# Side-chain swaps in a minibinder against the resolvase RecU

The starting design is a 72-residue helical minibinder that lays two helices across the Holliday junction resolvase RecU from Isachenkonia alkalipeptolytica. All structures and effects here are computed, not measured: each comes from predicting complexes and comparing their interface scores.

Target: MSMTAWRTGGLKGDALETLIEETHIQYKKQGLGIVEKIPTSVKVTKIDGKGCVCEGYFEKKSTVDFVGLIQGVGVAFDAKETMNPSLPLQNIHDHQIQFMIHYEKQKGLAFIICHYKKVDRYFLIPIHIVLEHIRNGKKSISYKVLPENFELDYRYNGVLNYIPVLNNYRKWKREIKT

Starting design: MKSALELFFEEEREENKDEMPINFKESAKIIKSFKDHPDYEHFKKIGERAVKQSIDAGFDEDLLDEFEKEIN

The predicted pose of the binder on its target:
Amino acid sequence: MSMTAWRTGGLKGDALETLIEETHIQYKKQGLGIVEKIPTSVKVTKIDGKGCVCEGYFEKKSTVDFVGLIQGVGVAFDAKETMNPSLPLQNIHDHQIQFMIHYEKQKGLAFIICHYKKVDRYFLIPIHIVLEHIRNGKKSISYKVLPENFELDYRYNGVLNYIPVLNNYRKWKREIKT
Amino acid sequence: MKSALELFFEEEREENKDEMPINFKESAKIIKSFKDHPDYEHFKKIGERAVKQSIDAGFDEDLLDEFEKEIN
Repeated sequence: MSMTAWRTGGLKGDALETLIEETHIQYKKQGLGIVEKIPTSVKVTKIDGKGCVCEGYFEKKSTVDFVGLIQGVGVAFDAKETMNPSLPLQNIHDHQIQFMIHYEKQKGLAFIICHYKKVDRYFLIPIHIVLEHIRNGKKSISYKVLPENFELDYRYNGVLNYIPVLNNYRKWKREIKT
Repeated sequence: MKSALELFFEEEREENKDEMPINFKESAKIIKSFKDHPDYEHFKKIGERAVKQSIDAGFDEDLLDEFEKEIN
């Protein structure tokens, strides 16, 4: 299968999402946690004489892509990809930000997992860093300003293991409060 | 003999136990705060599955009671 066929398959961004879903399958198998994708709703506007959907549209999401518990700790996050060295903040929708603010206020872990595709690097971006960029009038989040210990190790056996970085995020949260 | 992937996640679980201690009471509070959310029932099912997974892994059943008390 050519790289062109992958890009024309109509499922751009699904490679990261599929990798994350495989990682969550492994977390479930290993007893580390349950994290699930929250499905996008389809609103049916027309059904043909056979009962098949013949017209519909996707409803706007009111949450993030993934919600779950890892060792009883709440996690909620969205997966983003960009060909730019910086993730445009417009790619993080307001309803996602509001969900993540509430989730973090309830003492859950809310974040973005971003694949910076041009450099092929993956980072966990806490909601706190997103909010800080917004507050400072930034339009995007460069991977160059992210803490190095928030980078995800992609190389291990086809999974994107983010648990060690969640621990770094928890430690970082304590440090910025003091 | 365990696979490399199984050994990797066993080590991960041991390293994580002290850094990410289990607290189903707080998780239940998070879920309950979304009781009016369209996906509330899905969030609640995720919590129930996570609690069951922990019990199956040998964690203290008292943690389940904390979750059930808080969510109900």

Binder helix 1 runs from target Tyr156 and Leu32, past Leu69, to Phe99 and Tyr103. Helix 2 covers the target strand bearing Ile34 and Glu36. Each variant is compared with the working design, the best so far.

## 1. F34L/F43W

Binder Phe34 rests on target Phe99, His102 and Tyr103, and binder Phe43 on target Ile38, Val67 and Phe99. Predicted binding is much weaker, with no reliable pose. Shrinking one side chain and enlarging the other may spoil their shared fit around target Phe99.

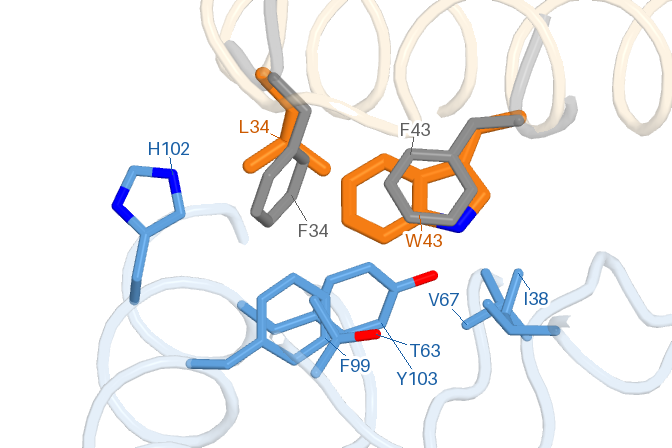
F34L/F43W near target Phe99 and Tyr103, with old side chains gray, new ones orange and target residues blue. Here and below, any dashes link polar atoms that lie close in one sampled model; some don't hold up in repeat predictions, and the text doesn't count them.

## 2. M20F/E26A

In helix 1, Met20 packs against target Ile70, Val73, Leu166 and Arg170, while Glu26 grazes target Lys107. The pair is computed to be unfavorable. Binder Phe20 reaches only target Asn167 and Arg170, and Ala26 makes no lasting contact. The rigid ring may fit the nonpolar patch less well than flexible methionine.

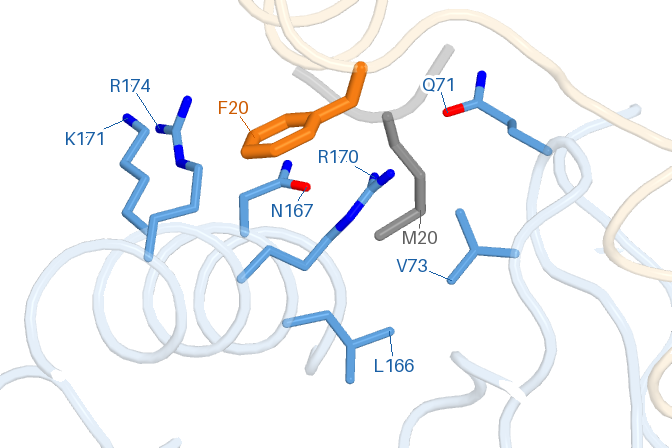
M20F beside target Val73, Leu166, Asn167 and Arg170.

## 3. E12R/Q53K

Binder Glu12 touches target Pro164, and binder Gln53 hydrogen-bonds to the backbone of target Lys28 and Gly33. The variant is far inferior by the score and has no dependable placement. Added positive charge near target Lys28 is one possible cause, though either swap could be responsible.

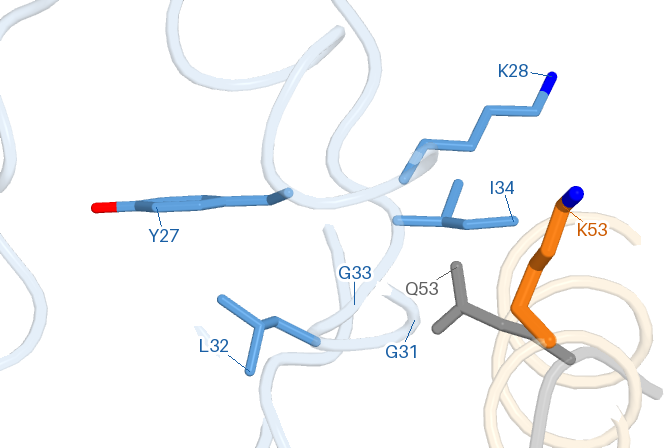
Q53K near target Lys28, Gly33 and Ile34.

## 4. I30N/I46K

Binder Ile30 lies on target Tyr103 and Gln106, and binder Ile46 on target Ile34, Glu36 and Gly68. Predicted binding falls sharply, leaving the pose uncertain. Polar side chains probably cannot replace the nonpolar packing at one or both sites.

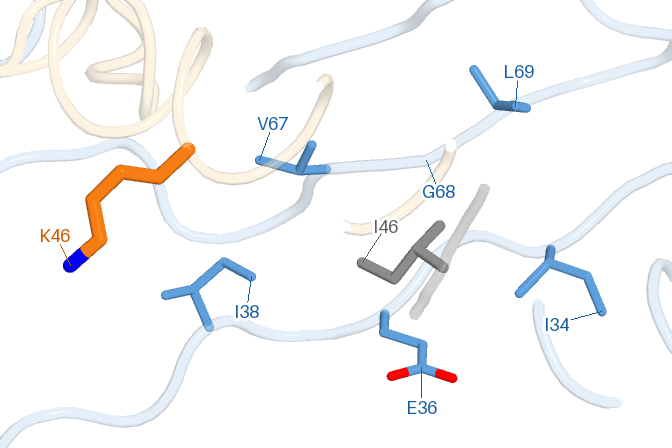
I46K overlaid on the working design's pose, near target Ile34, Glu36 and Gly68.

## 5. E12Q/H42R

Binder Glu12 sits against target Pro164, while His42 in helix 2 hydrogen-bonds to target Glu36 and touches Ile38. These swaps are computed to be favorable and enter the working design. Binder Gln12 hydrogen-bonds to target Asn161 and packs on Ile163 and Pro164. Binder Arg42 gives up the Glu36 bond and lies along target Ile38 and Pro39. The broader packing may account for the gain.

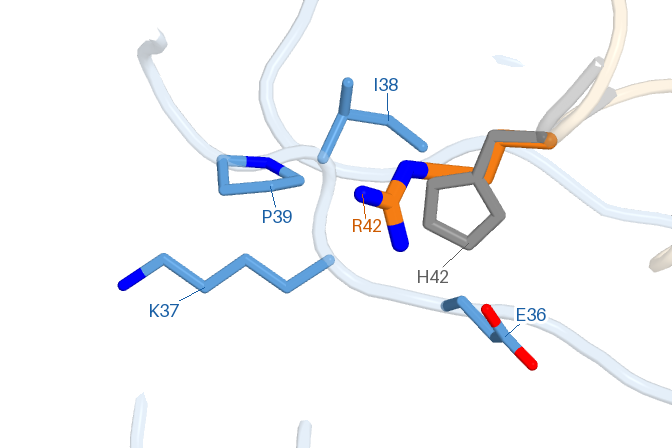
H42R beside target Glu36, Ile38 and Pro39.

## 6. I22Q/A57F

Binder Ile22 touches target Gln71, whereas Ala57 in helix 2 has no stable contact. Predicted binding is much stronger, and both swaps are carried forward.

Binder Gln22 loses contact, while Phe57 covers target Gln30 and Gly31. Helix 1 also adjusts: Phe8 gains target Ile163, Gln12 gains target Leu32 and a hydrogen bond with Gln71, and Met20 leaves target Arg170. Glycine leaves backbone exposed for a flat ring to cover, which plausibly helps, but the swaps are not tested separately.

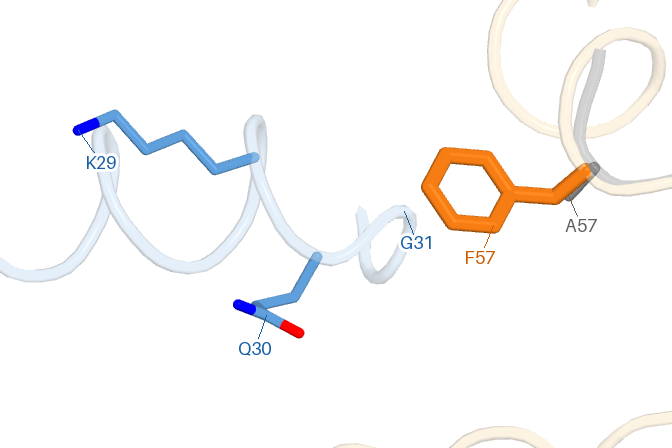
A57F next to target Lys29, Gln30 and Gly31.

## 7. R42M/F43Y

Binder Arg42 contacts target Ile38 and Pro39, and binder Phe43 contacts target Ile38, Val67 and Phe99. The score is essentially level, so the working design stays. Binder Met42 keeps the same partners, suggesting that charge is unnecessary here. Binder Tyr43 retains target Val67 and Phe99 and trades Ile38 for a hydrogen bond to Thr63.

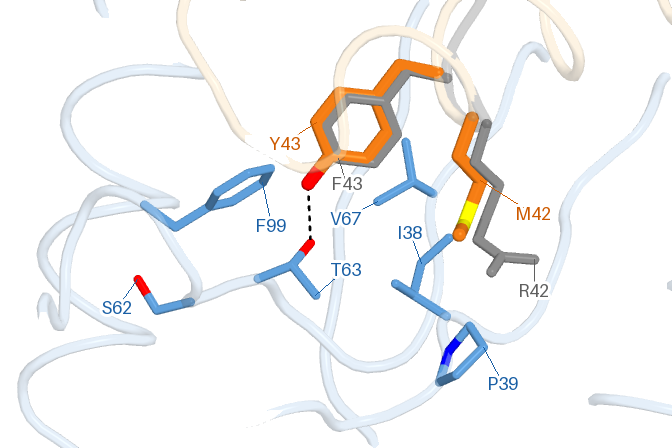
R42M/F43Y among target Ile38, Pro39, Thr63, Val67 and Phe99.

## 8. M20I/Q53A

Binder Met20 now touches target Gln71, and binder Gln53 still bonds to the backbone of target Lys28 and Gly33. The pair is computed to be neutral and is not kept. Binder Ile20 preserves its contact, while Ala53 makes no persistent one. The glutamine's hydrogen bonds may merely replace those that water would supply.

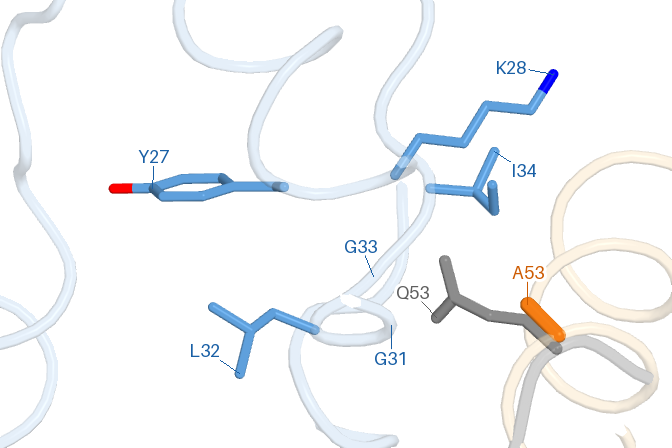
Q53A near target Lys28, Gly31 and Gly33.

## 9. I46N/A50F

In helix 2, Ile46 packs on target Ile34 and Glu36, and Ala50 on target Ile34 and Leu69. This variant is inferior by the score.

Binder Asn46 bonds to the backbone of target Ile34, and binder Phe50 spreads over target Gly31 to Ile34, Leu69 and Gln71. Binder Arg42 gains a salt bridge to target Glu36, but binder Gln12 and Arg13 lose hydrogen bonds to target Gln71 and Gln30, respectively. The large ring may displace helix 1, and asparagine may cover the nonpolar strand poorly.

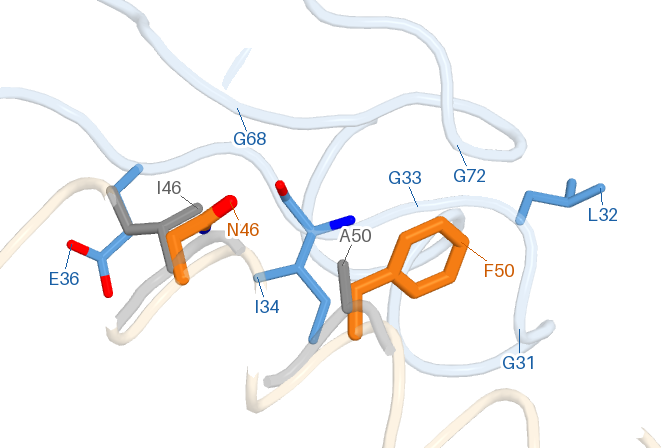
I46N/A50F over target Leu32, Gly33, Ile34 and Glu36.

## 10. R13G/Q53F

Binder Arg13 hydrogen-bonds to target Gln30 and packs on Leu32, while binder Gln53 bonds to the nearby target backbone. Predicted binding is weaker. Binder Gly13 only brushes the target, and Phe53 rests on target Lys28, Gly31 and Ile34. Binder Gln12 and Ile46 each lose packing. Since position 53 tolerates alanine, losing arginine for helix-weakening glycine is a likely cause, though the ring may also interfere.

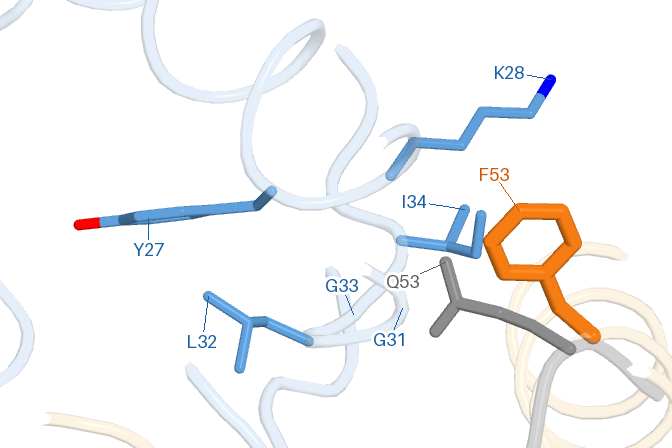
Q53F beside target Lys28, Gly31 and Ile34.

## 11. L5V/S27M

Binder Leu5 contacts target Tyr156 and Val159. Binder Ser27 touches target Leu69 and bonds to the backbone of Gly72 and Gly74. The swaps are computed to be unfavorable. The shorter Val5 loses steady contact, and Met27 packs on target Leu69 and Gly74 without those bonds. Binder Ile46 and Phe67 lose target Ile34 and Leu69, respectively, hinting that methionine crowds the interface.

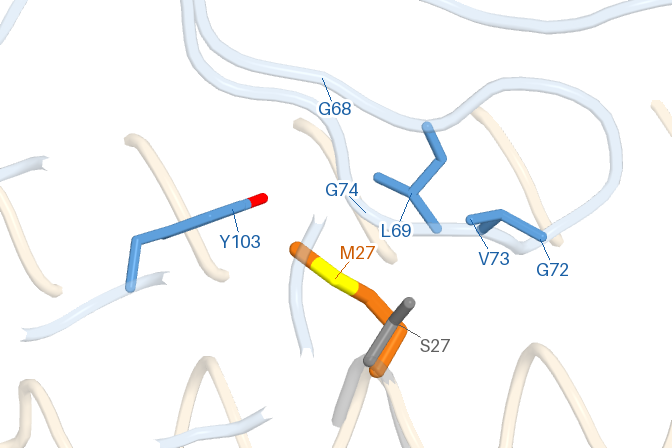
S27M near target Leu69, Gly72 and Gly74.

## 12. R42H/Q53M

Binder Arg42 lies on target Ile38 and Pro39, and binder Gln53 bonds to target Lys28 and Gly33. Predicted binding is about the same, and neither swap is adopted. Binder His42 regains its hydrogen bond to target Glu36, while Met53 packs on target Lys28 and Gly31 to Ile34. Both positions appear to accept either packing or hydrogen bonding.

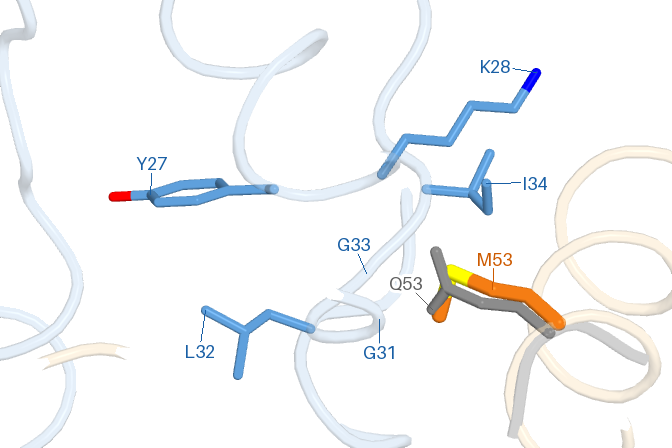
Q53M alongside target Lys28, Gly31, Leu32 and Ile34.

## 13. F24E/I46V

Binder Phe24 covers target Leu69 and Gly72, and binder Ile46 meets target Ile34 and Glu36. By the score, the variant is far inferior, and no convincing pose emerges. A carboxylate against nonpolar Leu69 is probably costly, although the shorter valine may contribute.

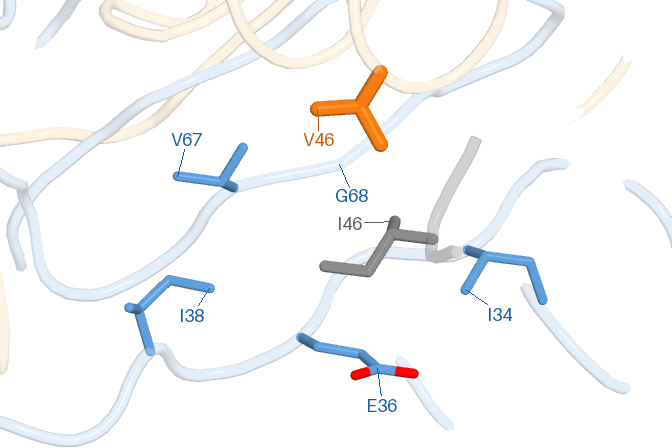
I46V overlaid on the working design's pose, near target Ile34, Glu36 and Val67.

## 14. I30L/R49E

Binder Ile30 packs on target Tyr103 and Gln106, while binder Arg49 touches target Ile34 and forms a salt bridge with Glu36. The computed effect is negligible, and the working design stands. Binder Leu30 keeps both partners. Binder Glu49 still touches target Ile34 but brings like charge near Glu36, so the salt bridge seems dispensable.

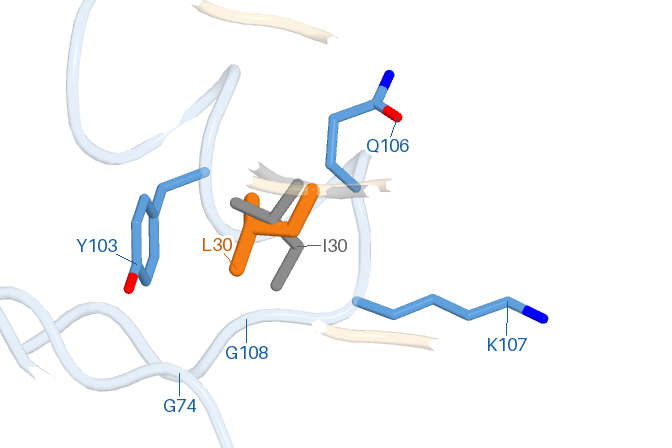
I30L beside target Tyr103 and Gln106.

## 15. S27G/Q53A

Both binder residues hydrogen-bond to target backbone: Ser27 at Gly72 and Gly74, and Gln53 at Lys28 and Gly33. Predicted binding hardly changes, and the swaps are dropped. Both new residues make only glancing contact, while binder Phe24 gains target Gln71 and binder Phe57 gains target Lys29. Small size may matter more than hydrogen bonding at position 27.

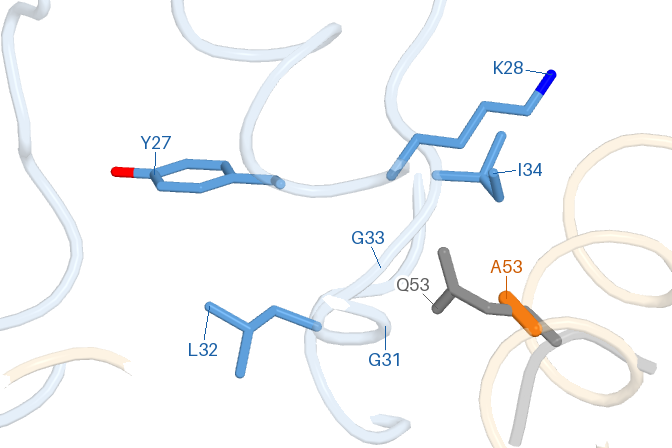
Q53A near target Lys28, Gly31 and Gly33.

## 16. Q12E/R42H

These swaps restore two starting residues. Binder Gln12 packs on target Leu32 and Ile163 and bonds to Gln71, while binder Arg42 touches target Ile38 and Pro39. The variant is comparable by the score and is not retained. Binder Glu12 keeps that packing and its backbone bond to target Gln71, adding a bond to Asn167, and His42 again bonds to target Glu36. The earlier benefit of E12Q/H42R is thus no longer evident once I22Q/A57F is present.

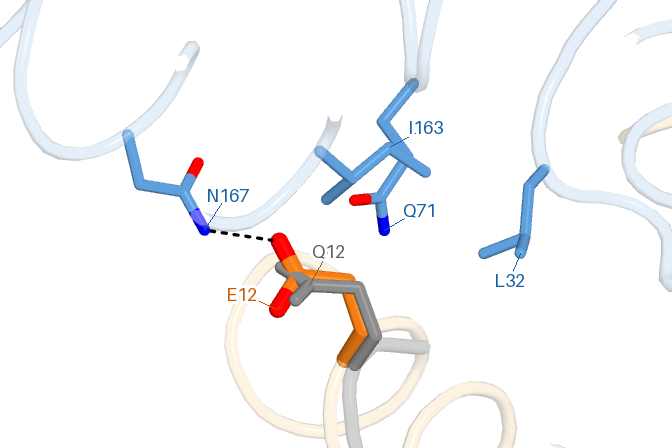
Q12E among target Leu32, Gln71, Ile163 and Asn167.

## The final design and what RecU favors

The best design is variant 6, carrying E12Q/I22Q/H42R/A57F. Its interface is confidently modelled, and its predicted binding is much stronger than at the start.

Final design: MKSALELFFEEQREENKDEMPQNFKESAKIIKSFKDHPDYERFKKIGERAVKQSIDFGFDEDLLDEFEKEIN

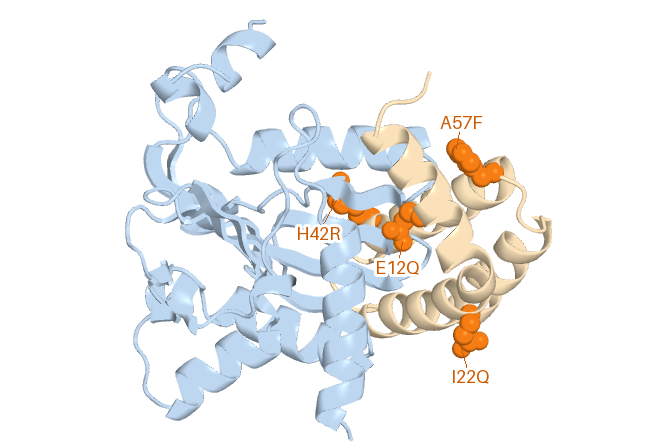
The final complex, with the target pale blue, the binder pale orange and side chains that differ from the start as orange spheres.

The predictions favor nonpolar packing across both helices, although paired swaps leave individual contributions uncertain. The main binder contacts appear to be Phe24 on target Leu69, isoleucine or leucine at 30 on target Tyr103, Phe34 and either phenylalanine or tyrosine at 43 around target Phe99, and Ile46 on target Ile34. Binder Phe57 over target Gln30 and Gly31, together with Gln22, brings the largest predicted gain. Leu5 and Arg13 also seem worth keeping, whereas binder positions 42, 49 and 53 tolerate several chemistries.

The predictions argue against polar or charged side chains at binder positions 24, 30 and 46, bulky ones at 27 and 50, and combining Leu34 with Trp43. Preserving the close nonpolar fit appears to matter more than adding hydrogen bonds or salt bridges.